The binder covered a largely helical surface of a DNA methyltransferase, centred on an arginine-rich helix and the loop leading into it, with acidic residues around the edges. The binder was an antibody Fv. All structures were computed, and every change in binding described here reflects how a structure prediction model rated the variant's interface, with nothing measured.

Target sequence: MDEIAVERVLRIVELVPAARVVAYGTVGAVADCSPRYVGRVMREFGSNVTWWRVVNAAGILPPEIFARARIHWEDEGTPHSHDRVERVAFVDVDELDELWRTHGIEPKCG

Starting Fv: VH: EVQLVQSGAEVKKPGSSVKVSCKASGYTFTKYPISWVRQAPGQGLEWMGEIDPKDDTTYYAQKFQGRVTITADESTSTAYMELSSLRSEDTAVYYCARLEPLSTVFEYWGQGTLVTVSS VL: NFMLTQPHSVSESPGKTVTISCTRSSGSIRTHFVQWYQQRPGSAPTTVIYRYSERPSGVPDRFSGSIDSSSNSASLTISGLKTEDEADYYCQSDDYADYGYVFGGGTKLTVL

Predicted starting complex, target first:
Amino acid sequence: MDEIAVERVLRIVELVPAARVVAYGTVGAVADCSPRYVGRVMREFGSNVTWWRVVNAAGILPPEIFARARIHWEDEGTPHSHDRVERVAFVDVDELDELWRTHGIEPKCG
Amino acid sequence: EVQLVQSGAEVKKPGSSVKVSCKASGYTFTKYPISWVRQAPGQGLEWMGEIDPKDDTTYYAQKFQGRVTITADESTSTAYMELSSLRSEDTAVYYCARLEPLSTVFEYWGQGTLVTVSS
Amino acid sequence: NFMLTQPHSVSESPGKTVTISCTRSSGSIRTHFVQWYQQRPGSAPTTVIYRYSERPSGVPDRFSGSIDSSSNSASLTISGLKTEDEADYYCQSDDYADYGYVFGGGTKLTVL
Repeated sequence: MDEIAVERVLRIVELVPAARVVAYGTVGAVADCSPRYVGRVMREFGSNVTWWRVVNAAGILPPEIFARARIHWEDEGTPHSHDRVERVAFVDVDELDELWRTHGIEPKCG
Repeated sequence: EVQLVQSGAEVKKPGSSVKVSCKASGYTFTKYPISWVRQAPGQGLEWMGEIDPKDDTTYYAQKFQGRVTITADESTSTAYMELSSLRSEDTAVYYCARLEPLSTVFEYWGQGTLVTVSS
Repeated sequence: NFMLTQPHSVSESPGKTVTISCTRSSGSIRTHFVQWYQQRPGSAPTTVIYRYSERPSGVPDRFSGSIDSSSNSASLTISGLKTEDEADYYCQSDDYADYGYVFGGGTKLTVL
């Protein structure tokens, strides 16, 4: 994977506020990569960042990590049902782009 | 210089299996996922599944789950797609294609392998 | 869980401009790249546009891509049509992460 693209994705994910979540495609729009690439980054490198705040458009995570994510959602007060995060918790593209523009640090080669 | 070369055409009976190979050259095999896409005669393109040769992670379209197995052999830079329990509607040209991960474009395609399923 | 809808066919005269639409049924076009492929009979598809509007090396600049968020669609525009542009055109986008890729149904372009 491209080290710059990976780092950009991870830094953007870390900007998602507590009790909020973001869809994979929303991260990708700000990071300039596909939602599928975001998914690959999260699977391979996501354990060291706020991975439970990145969900699919339906508010769902893969079953194998769902129970762990639910603990984090409960701790943060993230609005959720028994099987998904609720729409009200989602950060949209414009909000995430603003967070990135104002607080983000673009990764650099070398 | 990047090339994906597929095995030759096959004629199969219903209920049998087919395994198509896709030999990659001109790049580091483990850096790019390979997908399989089919096209029935006169029809559109249909994604079947993919493998990431780096760690052999596979993903399958729900329509093919349970019938398709995609594998890769790093030592020969070759991906394989096996489709079981063949039916006449599985008659199609089967392509392998290399995925560019950032954009998810299929940059390079194999030449296609015609699989004909007939009684 | 989404579909990409294209017109079944379009036709236009040499030298004119044609636009082929690709409408996404769910999920935002703004968050999911669209690619465009050209396929001539008996050949594998080739990329003409990726990431909404980028051209691979060797693709003429008369091929262009765009999106429209209000209709949740992408468009392929071919100006200065040539007879060699007669082909099938497919849009493609991804489903989230591990759920795969979707192709549009394809558009047959006829150059009269």

Numbering is sequential along each chain. Binder residues carry the prefix VH or VL, and residues without one belong to the target.

In the starting model, CDR-H2 formed salt bridges with R36, R40 and E44, while CDR-H3 lay against A5, S34 and Y37. The VL loops covered the stretch from D32 to R36 and reached out to Y24, G25, N56 and the target's D94. Each mutant was built on the current lead, the best design up to that point.

## VH T104I + VL Y96M

With VH T104I + VL Y96M, the modelled interface deteriorated, and the starting design remained the current lead. VH T104 had rested against S34, and VL Y96 against Y24 and N56. The mutant could not be placed reliably, so its contacts were unknown, and neither mutation could be blamed alone.

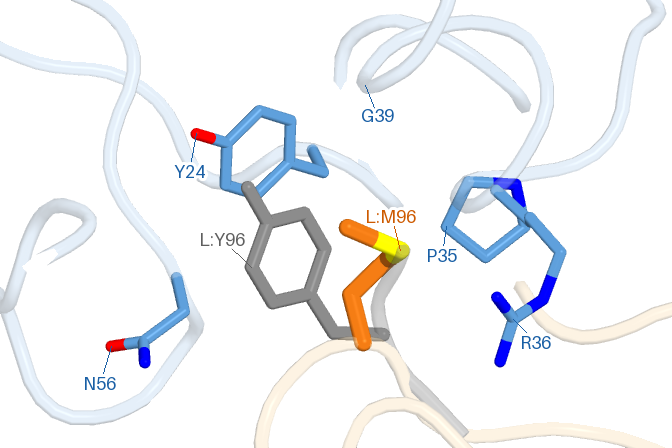
VL Y96M is shown with Y24, P35, R36, G39 and N56, the old side chain in gray, the new one in orange and target residues in blue. Throughout, dashed lines are the polar contacts of just the one model drawn; some don't hold up in repeat predictions, and the text doesn't count them.

## VH E50G + VH D52L

VH E50G + VH D52L made the modelled interaction much weaker and was dropped. VH E50 had formed salt bridges with R36 and R40, and VH D52 with R40. No trustworthy pose emerged, but removing both carboxylates probably left these arginines without charge partners.

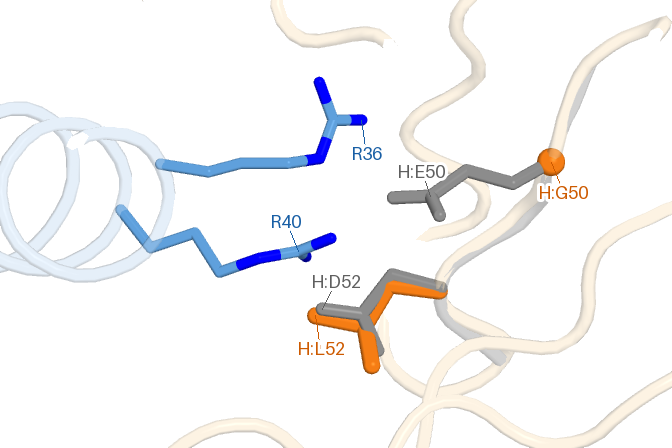
VH E50G + VH D52L is laid onto the current lead's pose beside R36 and R40.

## VH L102P

The modelled interface deteriorated with VH L102P, which was not kept. The leucine had contacted A5 and Y37, and its backbone had hydrogen-bonded to that of S34. Proline lacks an amide hydrogen and restricts the backbone, so it may have disturbed that pairing, although the pose was too uncertain to tell.

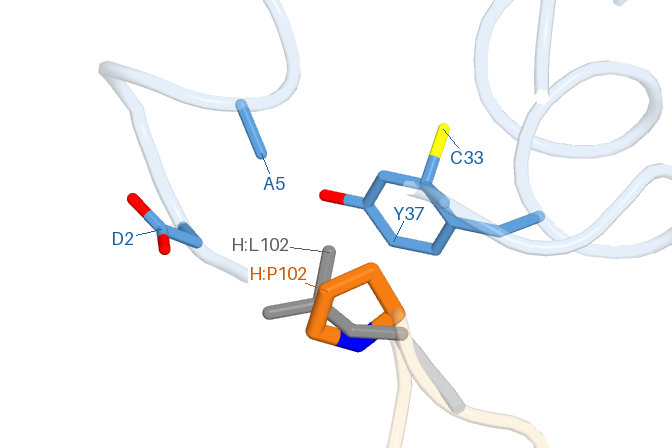
VH L102P appears with D2, A5, C33 and Y37.

## VL T31L

VL T31L weakened the modelled interaction, leaving the current lead unchanged. The threonine had sat against G25, where the absence of a side chain allows a close approach to the helix. Leucine may have been too bulky there, but no dependable structure was available to check this.

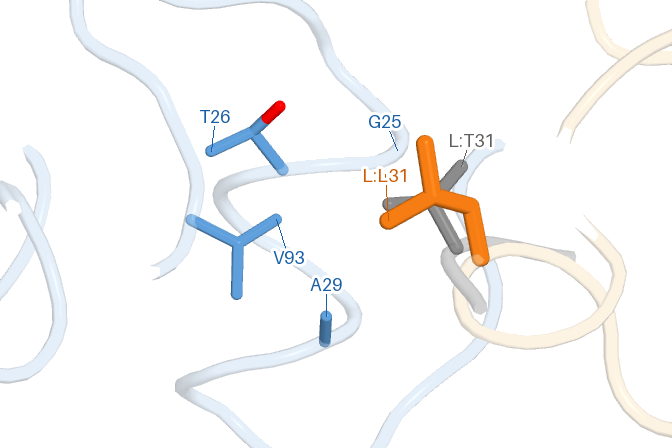
VL T31L is drawn near G25, T26, A29 and V93.

## VH P101V

With VH P101V, the modelled interface improved greatly, and this mutant became the current lead. Proline had contacted only Y37. Valine lay against R36, Y37 and R40 and made a backbone hydrogen bond to S34, although VL D94 lost its contact with P35. Freeing the backbone amide while fitting a compact, branched side chain against the helix plausibly explained the gain.

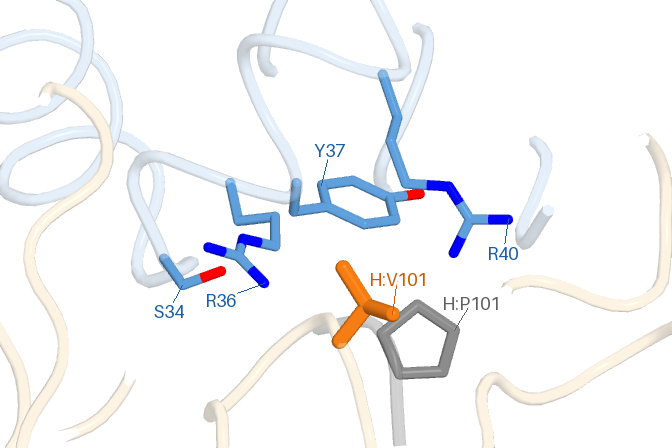
VH P101V is shown among S34, R36, Y37 and R40.

## VH L102Y + VL R30G

The modelled interaction got weaker with VH L102Y + VL R30G, so the pair was set aside. Tyrosine kept the leucine's contacts with C33, S34 and Y37, reached A5 and D32, and added hydrogen bonds. VL R51 also gained a hydrogen bond to the D32 backbone. Glycine, however, gave up the arginine's contact with V93 and its salt bridge to the target's D94. That loss may have outweighed the additions, though the two effects were not separated.

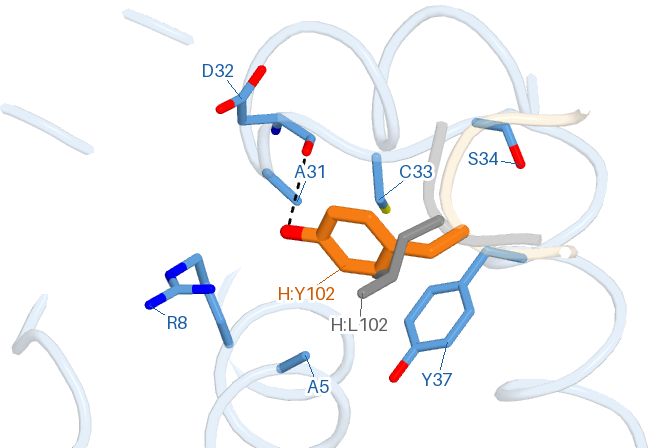
VH L102Y appears with nearby residues including A5, D32, C33, S34 and Y37.

## VL Y96N

VL Y96N strengthened the modelled interaction and was carried forward. The tyrosine had lain against Y24, P35, R36 and G39, whereas asparagine only grazed A57. Elsewhere, VL D94 regained P35, and the VH L102 backbone gained a further hydrogen bond to S34. The smaller residue perhaps let the neighbouring loops settle better, since its own contacts did not explain the result.

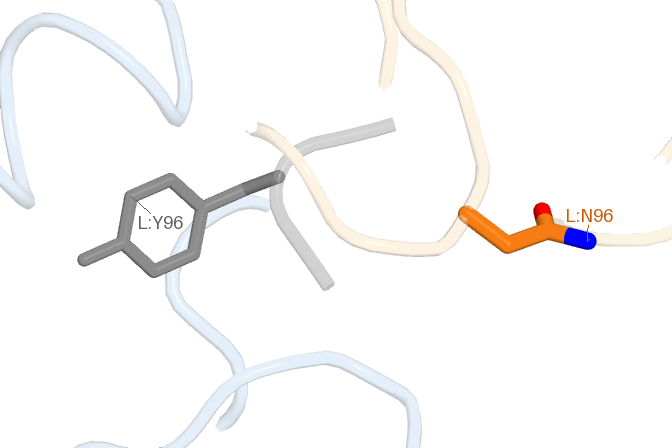
VL Y96N is shown with the old binder laid onto the new pose and no target residue near enough to draw.

## VL F33V

After VL F33V, the modelled interface deteriorated sharply, and the current lead stood. The phenylalanine had covered C33 and S34 in the loop before the arginine-rich helix. Valine was probably too short to replace the ring, though the prediction gave no reliable placement.

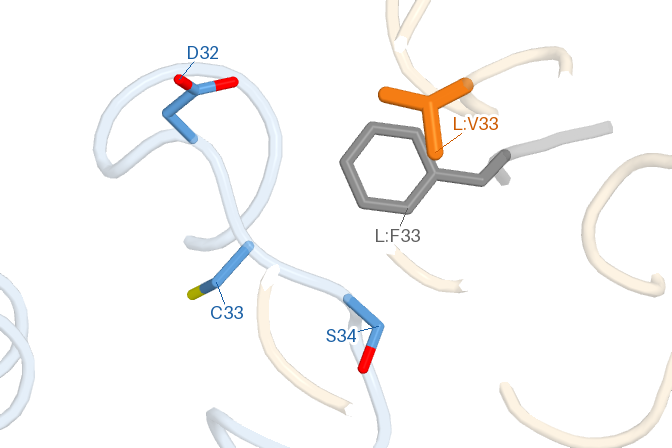
VL F33V is drawn beside D32, C33 and S34.

## VH P33L + VH T57G

VH P33L + VH T57G left the modelled interface essentially unchanged and was not adopted. Proline and leucine alike merely brushed R36 and R40, and neither residue at VH 57 held a steady contact. The VH K54 salt bridge to E44 and the extra hydrogen bond from VH L102 to S34 both disappeared, suggesting that neither was essential.

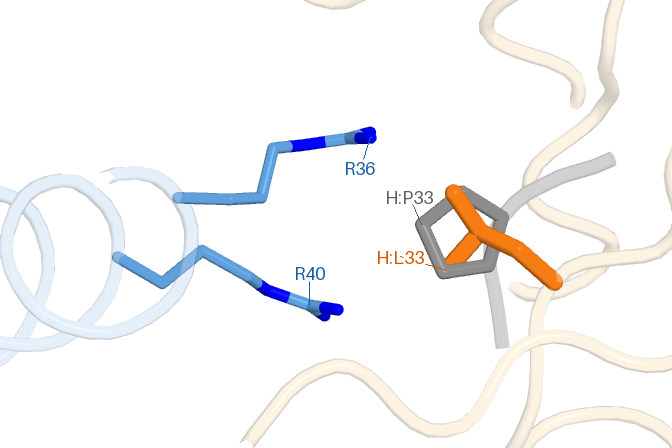
VH P33L appears next to R36 and R40.

## VL R30Y

The modelled interaction got much weaker with VL R30Y, which was discarded. Tyrosine preserved the contact with V93 but could not replace the salt bridge to the target's D94. The extra hydrogen bond from VH L102 to S34 also went, and new contacts from VH Y59 to R36 and R43 and from VL Y99 to R36 did not compensate. This pointed to the positive charge at VL 30 as important, consistent with the earlier glycine mutant.

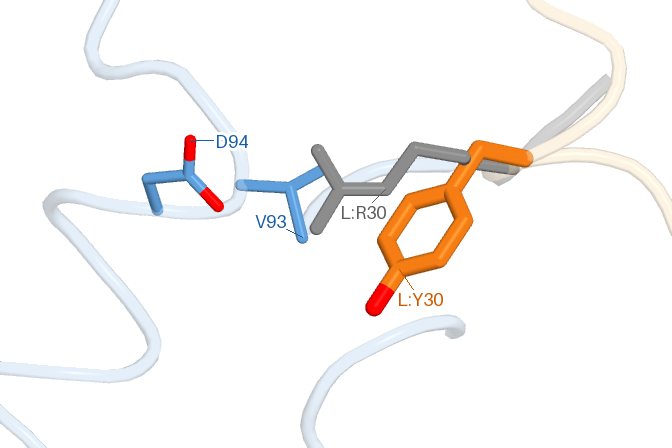
VL R30Y is shown with the target's V93 and D94.

## VL R30V + VL F33L

VL R30V + VL F33L caused a large deterioration in the modelled interface, and neither was kept. The pair removed the arginine that met V93 and the target's D94, along with the ring over C33 and S34. The new pose was uncertain and each mutation's share unknown, but both positions had already proved sensitive on their own.

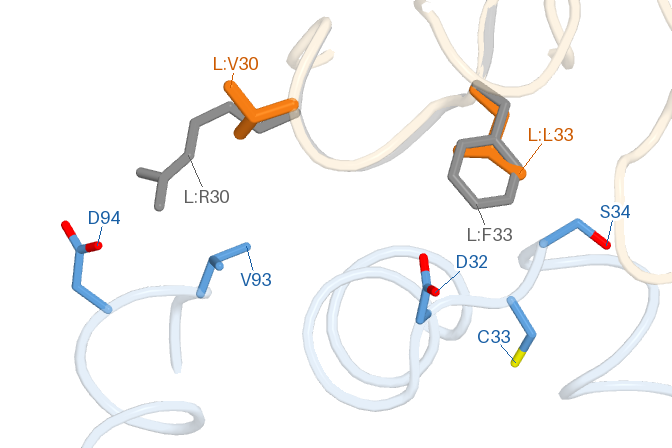
VL R30V + VL F33L is laid onto the current lead's pose near the target's D32, C33, S34, V93 and D94.

## VH D55Y + VL A97I

The modelled interface improved with VH D55Y + VL A97I, and both joined the current lead. Neither original residue had made a steady contact. The tyrosine lay along R40, R43 and E44 and hydrogen-bonded to E44, an arrangement suited to a polar ring among long side chains. The isoleucine lightly touched N56, A57 and A58. VL Y99 also gained contact with R36, while VH K54 came close to the like-charged R40. Broader coverage probably helped, but neither mutation could be credited alone.

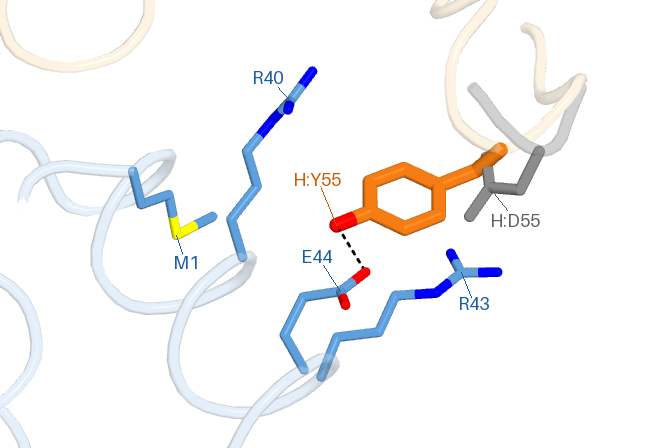
VH D55Y is drawn with M1, R40, R43 and E44.

## VL T31F + VL Y101G

With VL T31F + VL Y101G, the modelled interaction became far weaker, and the current lead was retained. VL T31 had touched G25, and VL Y101 had hydrogen-bonded to R36. The Fv now took a different pose, in which the phenylalanine met L10 and F45 and its backbone hydrogen-bonded to S47, while the glycine made no lasting contact. Crowding at G25, loss of the bond to R36, or both could have displaced it.

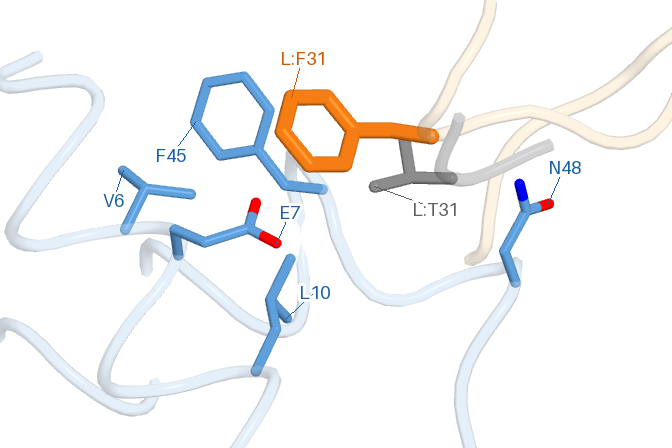
VL T31F appears near V6, E7, L10, F45 and N48, with the old binder laid onto the new pose.

## VH L102K + VL N96D

VH L102K + VL N96D made the modelled interaction stronger, and the mutant became the current lead. Lysine kept the leucine's contact with Y37 and backbone pairing with S34, and added a salt bridge to D2, while losing C33 and the extra bond to S34. At VL 96, aspartate exchanged the asparagine's contact with A57 for one with P35 and a hydrogen bond to the G25 backbone. VL R51 lost its hydrogen bond to the D32 backbone. Either new polar interaction, or both, may have supplied the gain.

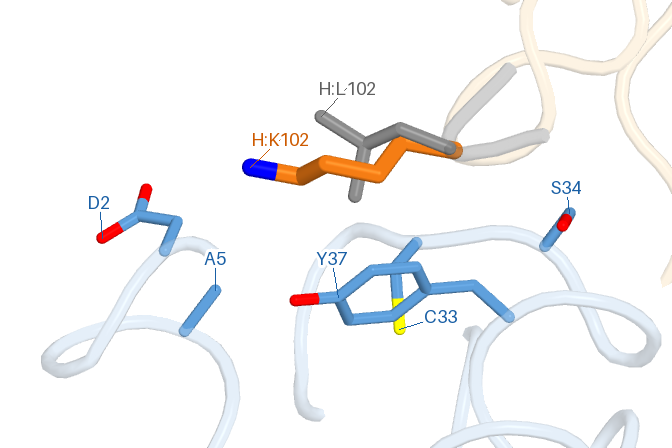
VH L102K is shown among D2, A5, C33, S34 and Y37.

## VH E50R + VH Y59W

The modelled interface deteriorated with VH E50R + VH Y59W, which was not carried forward. Arginine still touched R36 but put a positive charge where glutamate had formed a salt bridge. Tryptophan lost the tyrosine's faint contact with R36. VH D52 also lost its bridge to R36 and VL D94 its contact with P35, although VH K102 gained C33. Charge repulsion seemed the likeliest cause, but it was not tested alone.

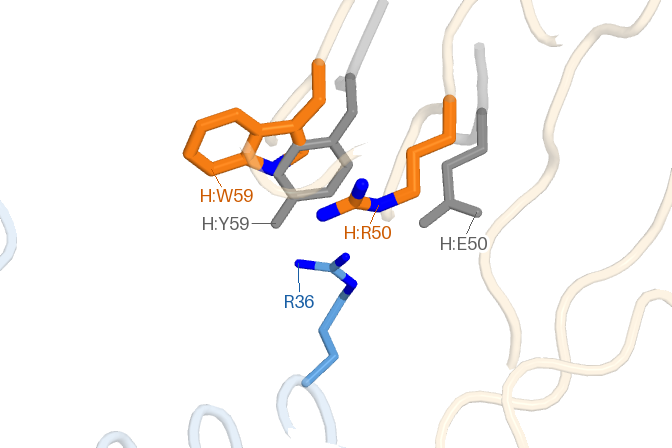
VH E50R + VH Y59W is drawn beside R36.

## The best design and what the predictions favored

The best design carried VH D55Y + VH P101V + VH L102K + VL Y96D + VL A97I relative to the start. Its modelled interface was greatly improved and was predicted with confidence.

Final Fv: VH: EVQLVQSGAEVKKPGSSVKVSCKASGYTFTKYPISWVRQAPGQGLEWMGEIDPKYDTTYYAQKFQGRVTITADESTSTAYMELSSLRSEDTAVYYCARLEVKSTVFEYWGQGTLVTVSS VL: NFMLTQPHSVSESPGKTVTISCTRSSGSIRTHFVQWYQQRPGSAPTTVIYRYSERPSGVPDRFSGSIDSSSNSASLTISGLKTEDEADYYCQSDDDIDYGYVFGGGTKLTVL

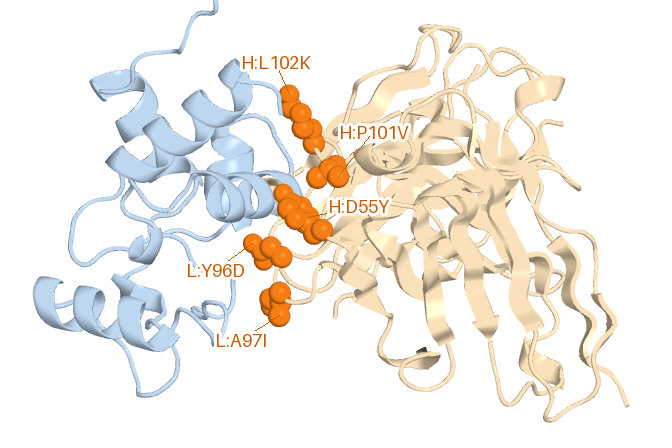
The whole final complex is shown with the target in pale blue, the binder in pale orange and side chains that differ from the start as orange spheres.

The predictions favored a binder that held the target from C33 to R40 closely and matched the charges on and around that stretch. Single mutations gave the clearest support to a compact hydrophobic residue with a free backbone amide at VH 101, an aromatic ring at VL 33 over C33 and S34, and arginine at VL 30 facing the target's D94. They also favored a small residue at VL 31 and a short polar one over tyrosine at VL 96.

Paired mutations gave less direct support to acids at VH 50 and VH 52 opposite R36 and R40, tyrosines at VH 55 and VL 101, isoleucine at VL 97, and lysine at VH 102, reaching D2 while its backbone paired with S34. The predictions disfavored proline at VH 101 or VH 102, bulk against G25, a small aliphatic residue at VL 33, loss of the charge at VL 30 and, more tentatively, a positive charge facing R36.